Mutating a minibinder against an OmpH family protein

Target, an OmpH family outer membrane protein from a Saprospiraceae bacterium (possibly one domain of it): MKHLFMVFFLFFIGFTMNGQKNITFINQQVENLEIQLVKKGEHLKLTTLQLEELSKIFNEKFERVQTVLAKYSVKSEVSKEMTKIEDEFTPKVESILTFNQRLALHNERKKPVKSSLE

Starting binder, 66 residues in two helices: SSEEEKEKLAKILKNAIDALYEPARKVVKRKQTASGEEKEKLMNELQFLLMIVDALSSILKEVENQ

Backbone model:
């Protein structure tokens, strides 16, 4: 139930942002990454240099996505190729981030109640 | 159960993502032969569809990591 409300909420946010014009795939990818980082601390937000480098990486990703959509017509092949793109570009994105930024993005995988260790 | 709810949501998200690739593919095909204002309109439509895919993919990653 809670996750279904989250899905509807994100659809609403997506429609609102699209109605503002000039929102691009690249800008959304960068903005989503910065939102995740700032949730963990304002000191973790992206620098100007990081924004420039990430914009280049996401532009390359966007071109690769278009190539897959132009080349493949079988649903399973499209899905498989999109997974390959994600696997290729995740490490490129993480290589731009600092150690502390990467640590902050990965912390949520472990629940805090289980991570109380000596 | 909470685990069954997570699995159902992940399946719904995967299906929604896959379903969005079909209209995105059609937009790319039309864009290949378009020019001028029509091509720009189709580019905007593609970017909107991919923004939705990206949002759903982010939710799916969160669901799978919990």
């Amino acid at each position: 139930m809670k996750h279904l409300f989250m899905v509807f909420f994100l659809f609403f946010i997506g429609f609102t942002m699209n109605g503002q014009k000039n929102i691009t795939f690249i800008n959304q990818q960068v903005e989503n990454l910065e939102i995740q980082l700032v949730k963990k601390g304002e000191h973790l937000k992206l620098t100007t240099l990081q924004l420039e480098e990430l914009s280049k990486i996401f532009n390359e990703k966007f071109e690769r996505v278009q190539t897959v959509l132009a080349k493949y017509s079988v649903k399973s092949e499209v899905s498989k190729e999109m997974t390959k793109i994600e696997d290729e570009f995740t490490p490129k994105v993480e290589s731009i981030l600092t150690f502390n930024q990467r640590l902050a993005l990965h912390n949520e995988r472990k629940k805090p109640v289980k991570s109380s260790l000596e | 159960s909470s685990e069954e709810e997570k699995e159902k949501l992940a399946k719904i998200l995967k299906n929604a993502i896959d379903a969005l690739y079909e209209p995105a593919r059609k937009v790319v095909k039309r864009k290949q032969t378009a020019s001028g204002e029509e091509k720009e309109k189709l580019m905007n439509e593609l970017q909107f569809l991919l923004m939705i895919v990206d949002a759903l993919s982010s939710i799916l990653k969160e669901v799978e990591n919990q």

The site is mostly helical. It includes a stretch of the target around Thr24, Phe25, Gln28 and Gln29, and another running from Phe62 through Leu69 and Met82 to Glu86, both mixing nonpolar and polar side chains. All structures here are computed, and each change in binding is a prediction model's assessment of the interface rather than a measurement. Mutations always refer to the binder. Each variant is built on and compared with the current lead, the best design so far, which at first is the starting binder.

1. Problem: What does Tyr21Phe do in the first helix? Solution: It is predicted to weaken binding, so Tyr21 stays. Both rings rest against the target's Val78 and Met82, while elsewhere the binder's Lys29 stops packing against target Ala70. The missing hydroxyl may affect how the helix sits, but no hydrogen bond from it is seen, so the cause is uncertain.

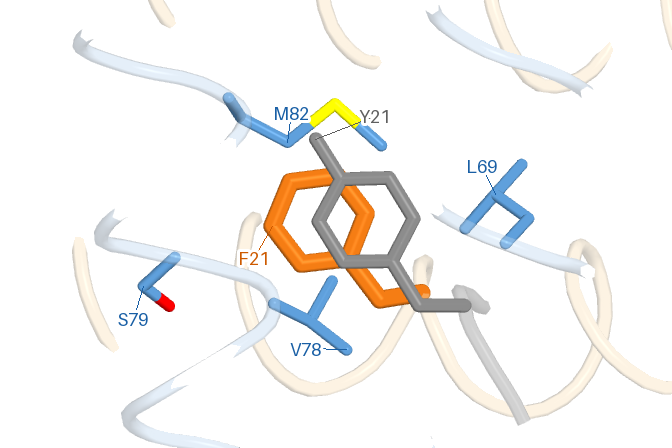
Tyr21Phe beside target Leu69, Val78, Ser79 and Met82, with the old side chain in gray, the new one in orange and target residues in blue. Only one of the repeated predictions is pictured each time, with dashes for its possible hydrogen bonds; some don't hold up in repeat predictions, and the text doesn't count them.

2. Problem: How do Met43Ile and Ala55Glu fare together in the second helix? Solution: The pair is predicted to weaken binding and is dropped. Met43 lies against the target's Phe62, a contact that the shorter, branched isoleucine does not hold. Position 55 goes from grazing target Leu10 to grazing Asn32, and the binder shifts. Losing the methionine's contact with an aromatic ring is a plausible cause, but neither mutation is tested alone.

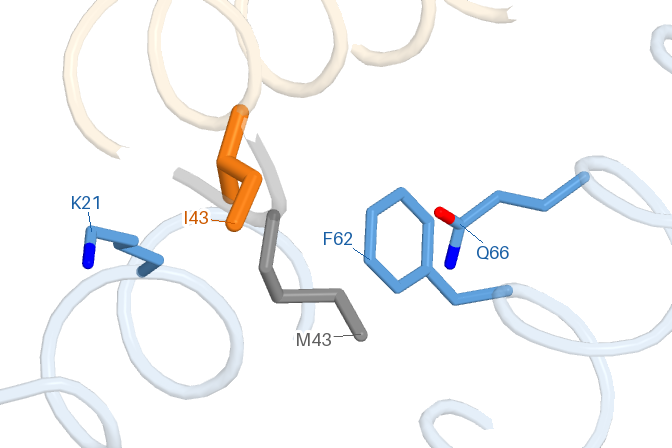
Met43Ile with target Lys21, Phe62 and Gln66.

3. Problem: What follows from combining Lys31Met in the first helix with Ser57Lys in the second? Solution: Together they are predicted to strengthen binding, and this variant becomes the current lead. Lys31 hydrogen-bonds to the target's Gln66, which methionine only brushes. Ser57 has no stable partner, whereas the longer, positively charged lysine forms a salt bridge with target Glu86, replacing the one from the binder's Lys61. As the binder moves, its Phe48 gains packing against target Met17 and its Lys29 loses packing against Ala70. The new bridge may help, but the gain cannot be assigned to either mutation.

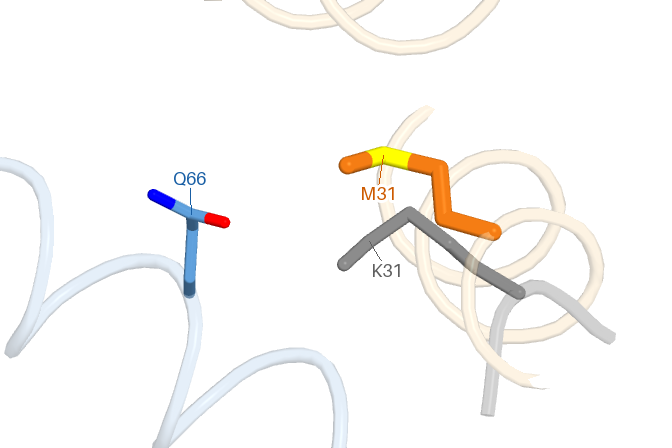
Lys31Met next to the target's Gln66.

4. Problem: Does Gln66Glu, at the binder's C-terminus, make a difference? Solution: Predicted binding stays about the same, and the mutation is not kept. The binder's position shifts, but neither residue holds a contact with the target, so the added negative charge has no apparent partner.

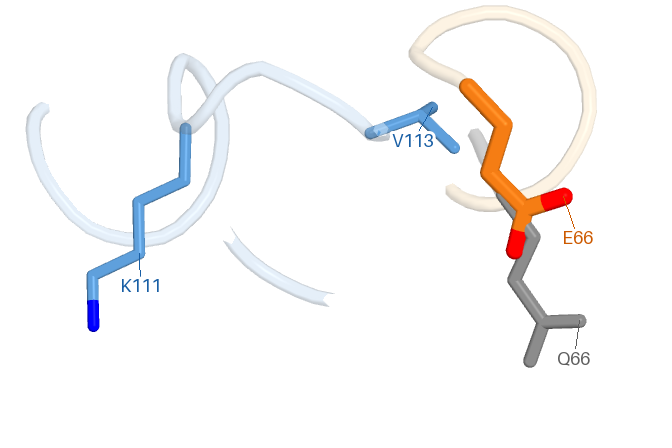
The binder's Gln66Glu with target Lys111 and Val113.

5. Problem: What is the effect of Tyr21Lys in the first helix? Solution: It is predicted to weaken binding greatly and is discarded. In the current lead, Tyr21 sits against the target's Leu69, Val78 and Met82. With lysine, the binder cannot be placed reliably, so its new contacts are unknown. A flexible, charged side chain is probably a poor substitute for a broad ring on this nonpolar patch.

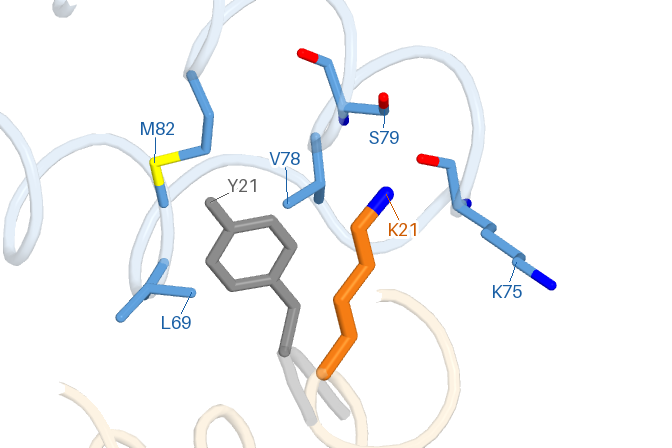
Tyr21Lys, laid onto the earlier design's pose, with target Leu69, Lys75, Val78, Ser79 and Met82.

6. Problem: How does the second helix respond to Ile52Leu? Solution: The prediction shows little change, and Ile52 remains. Neither isomer makes lasting contact with the target. The binder shifts and its Phe48 loses contact with target Met17, which suggests that this contact is not essential.

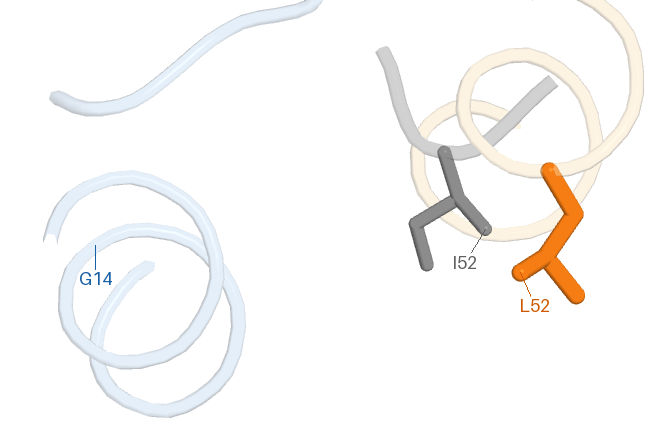
Ile52Leu near target Gly14.

7. Problem: What happens with Val28Ile in the first helix? Solution: This mutation is predicted to weaken binding sharply, so valine stays. Val28 fits against the target's Leu69 and Ala70. Isoleucine touches both and also reaches target Gln66, but the binder moves and its Ala24 comes away from Leu69. The space is probably tight enough that a single extra carbon disturbs the seating of the helix.

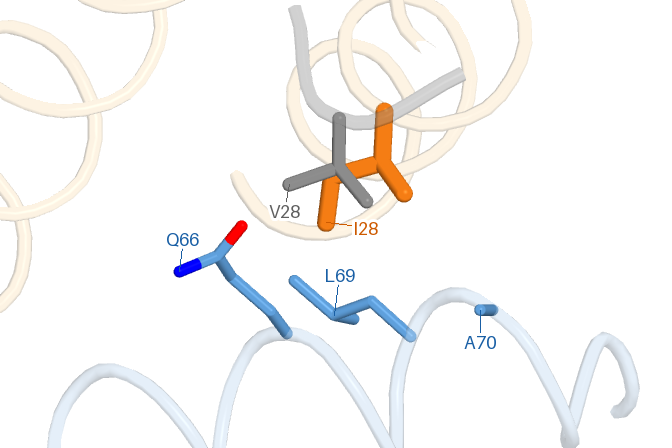
Val28Ile with target Gln66, Leu69 and Ala70.

8. Problem: What comes of Glu45Asn in the second helix? Solution: Binding is predicted to be essentially unchanged, and the current lead stands. Position 45 does not engage the target with or without its charge. The binder's Lys57 adds some packing against its target partner Glu86, with no evident benefit.

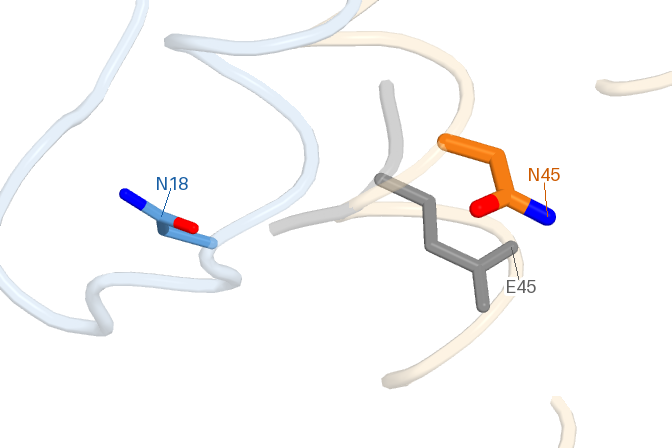
Glu45Asn near target Asn18.

9. Problem: How does Met51Ile perform in the second helix? Solution: It is predicted to strengthen binding and joins the current lead. Methionine touches the target's Ile23, Phe25 and Gln28. Isoleucine keeps Phe25 and Gln28 but gives up Ile23, and the binder settles differently. A compact, less flexible side chain may fit this spot more neatly, though the contacts alone do not account for the gain.

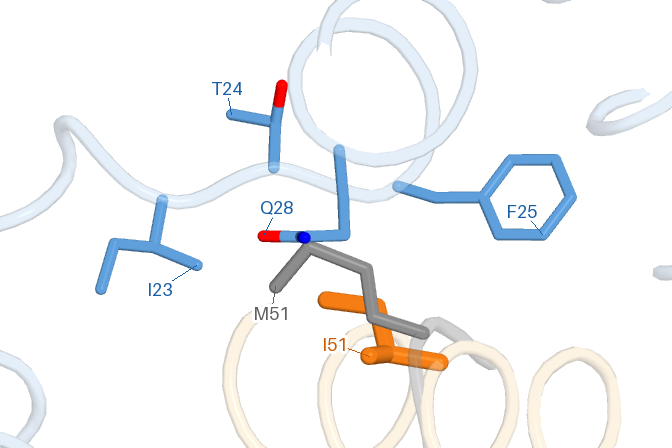
Met51Ile with target Ile23, Thr24, Phe25 and Gln28.

10. Problem: Does Glu62Asp, late in the second helix, alter the interface? Solution: It leaves predicted binding roughly level and is not adopted. Glutamate has no regular partner, and aspartate only skims the target's Arg109. Their charges are opposite, but no salt bridge forms.

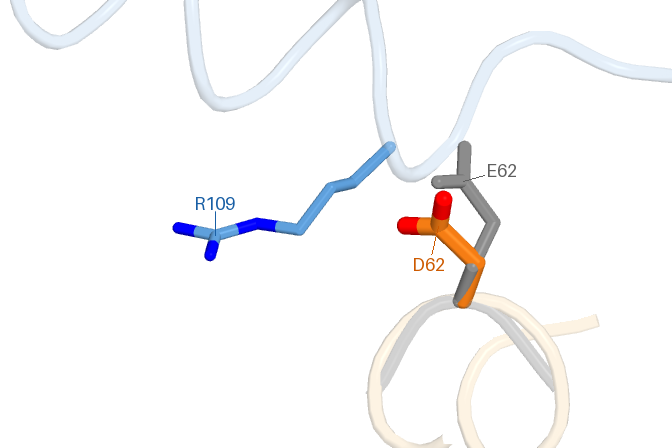
Glu62Asp near target Arg109.

11. Problem: What does Glu40Asn do early in the second helix? Solution: No real change in binding is predicted, so Glu40 stays. Neither side chain has a consistent contact with the target, which probably explains why removing the charge matters so little.

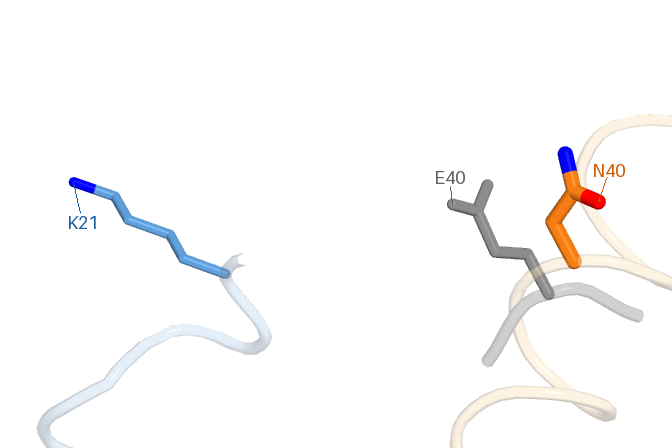
Glu40Asn near the target's Lys21.

12. Problem: What is the result of Gln47Asn in the second helix? Solution: Predicted binding holds about steady, and the current lead keeps glutamine. Gln47 packs against the target's Thr24 and Phe62 and hydrogen-bonds to the backbone of Phe25. The shorter asparagine loses Phe62 but preserves the rest, so the hydrogen bond and the Thr24 contact may be enough to maintain the fit.

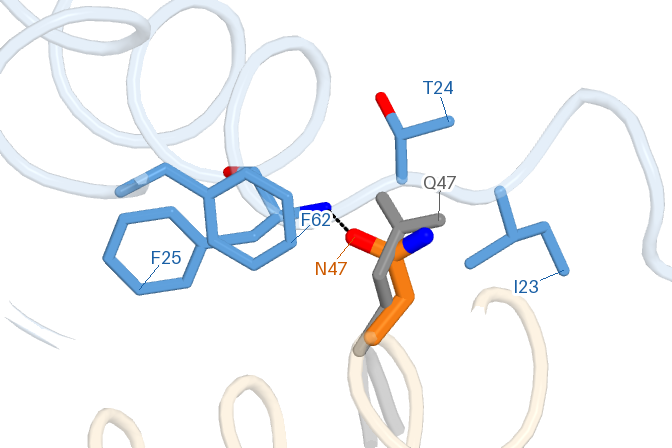
Gln47Asn with target Ile23, Thr24, Phe25 and Phe62.

13. Problem: How does Ile51Phe fare in the second helix? Solution: The swap is predicted to weaken binding, and isoleucine is retained. Ile51 contacts the target's Phe25 and Gln28, while phenylalanine keeps only Gln28. The binder's Gln47 also loses its hydrogen bond to the Phe25 backbone, and its Glu62 comes close to the like-charged target Glu108. The ring seems too bulky for a spot that accepts methionine and favors isoleucine.

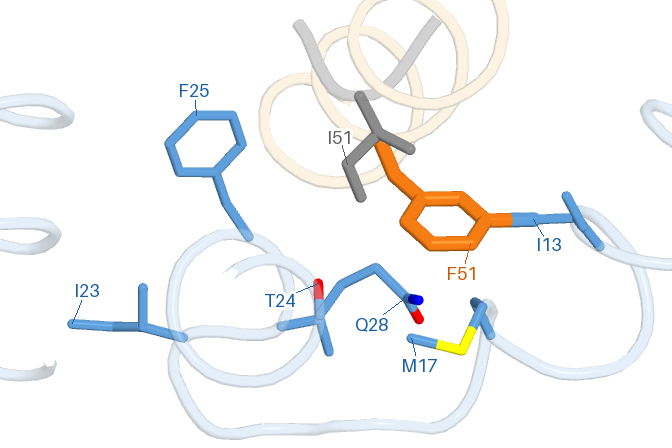
Ile51Phe with target residues including Ile23, Thr24, Phe25 and Gln28.

14. Problem: What do Glu40Ala and Glu62Ala do together in the second helix? Solution: Their predicted effect on binding is negligible, and neither is carried forward. Both positions lack firm target contacts before and after. This agrees with the earlier substitutions there, suggesting that neither glutamate contributes much to the interface.

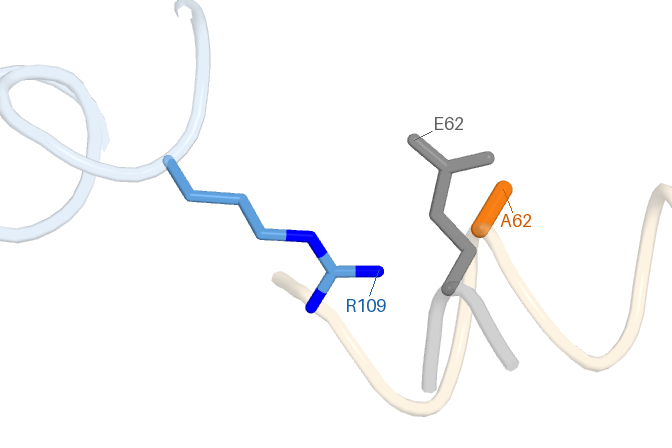
Glu62Ala near target Arg109.

15. Problem: What is the effect of Gln47His in the second helix? Solution: Histidine is predicted to strengthen binding, making this variant the current lead. Like glutamine, it packs against the target's Thr24 and Phe62 and hydrogen-bonds to the Phe25 backbone. Since the partners are the same, the contacts do not explain the gain. A flat, rigid ring may combine packing and hydrogen bonding better than either amide does.

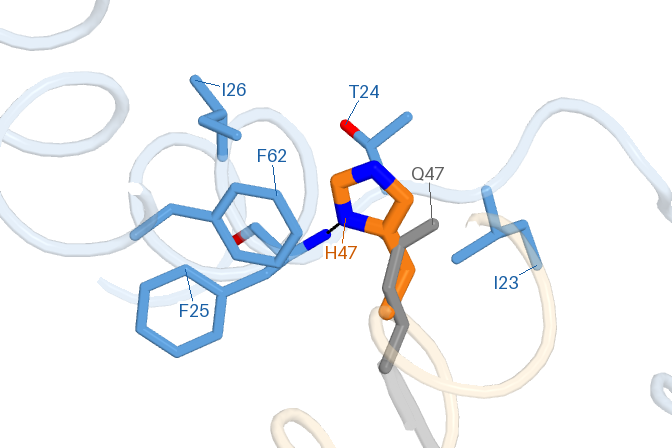
Gln47His with target Ile23, Thr24, Phe25, Ile26 and Phe62.

16. Problem: Does Ile12Thr in the first helix change anything? Solution: Binding is predicted to be much as before, and Ile12 stays. Neither residue keeps in touch with the target, so making this position smaller and more polar has little apparent bearing on the interface.

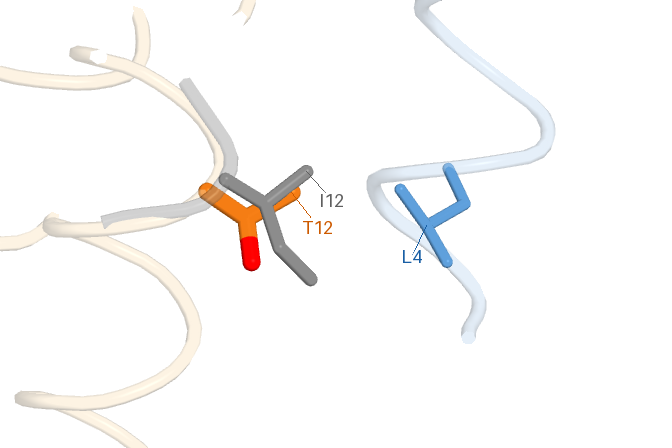
Ile12Thr near target Leu4.

The best design overall carries Lys31Met, Gln47His, Met51Ile and Ser57Lys. It is predicted to bind far better than the starting binder, and its interface is modelled with confidence.

Final sequence: SSEEEKEKLAKILKNAIDALYEPARKVVKRMQTASGEEKEKLMNELHFLLIIVDALKSILKEVENQ

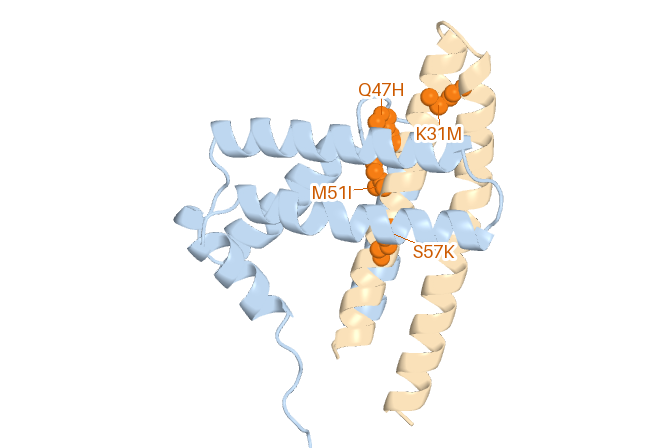
The whole final complex, with the target in pale blue, the binder in pale orange and side chains that differ from the start as orange spheres.

What does this target want from a binder? On the first helix, the predictions favor tyrosine at position 21, covering the target's Leu69, Val78 and Met82, and the small valine at position 28, against Leu69 and Ala70. The binder's Ala24 and Arg25 also pack around target Leu69.

On the second helix, they favor histidine at position 47, hydrogen-bonded to the target's Phe25 backbone, and a compact nonpolar isoleucine at position 51, against Thr24, Phe25 and Gln28. The binder's Met43, Leu46 and Leu50 gather around target Phe62, while its Phe48 rests on Ile13 and Met17. Polar contacts complete the interface: binder Asp54 hydrogen-bonds to target Gln29, and binder Lys57 pairs with target Glu86, although Lys57 is tested only alongside Met31. The binder's Lys61 ends up near the like-charged target Arg109, a possible repulsion that remains untested.

The predictions argue most strongly against lysine at binder position 21 and extra bulk at position 28. They also disfavor phenylalanine at 21 or 51, and Met43Ile combined with Ala55Glu. The substitutions tried at positions 12, 40, 45, 52, 62 and 66 make little difference, so the modelled interface seems to depend chiefly on well-sized side chains where the two proteins meet.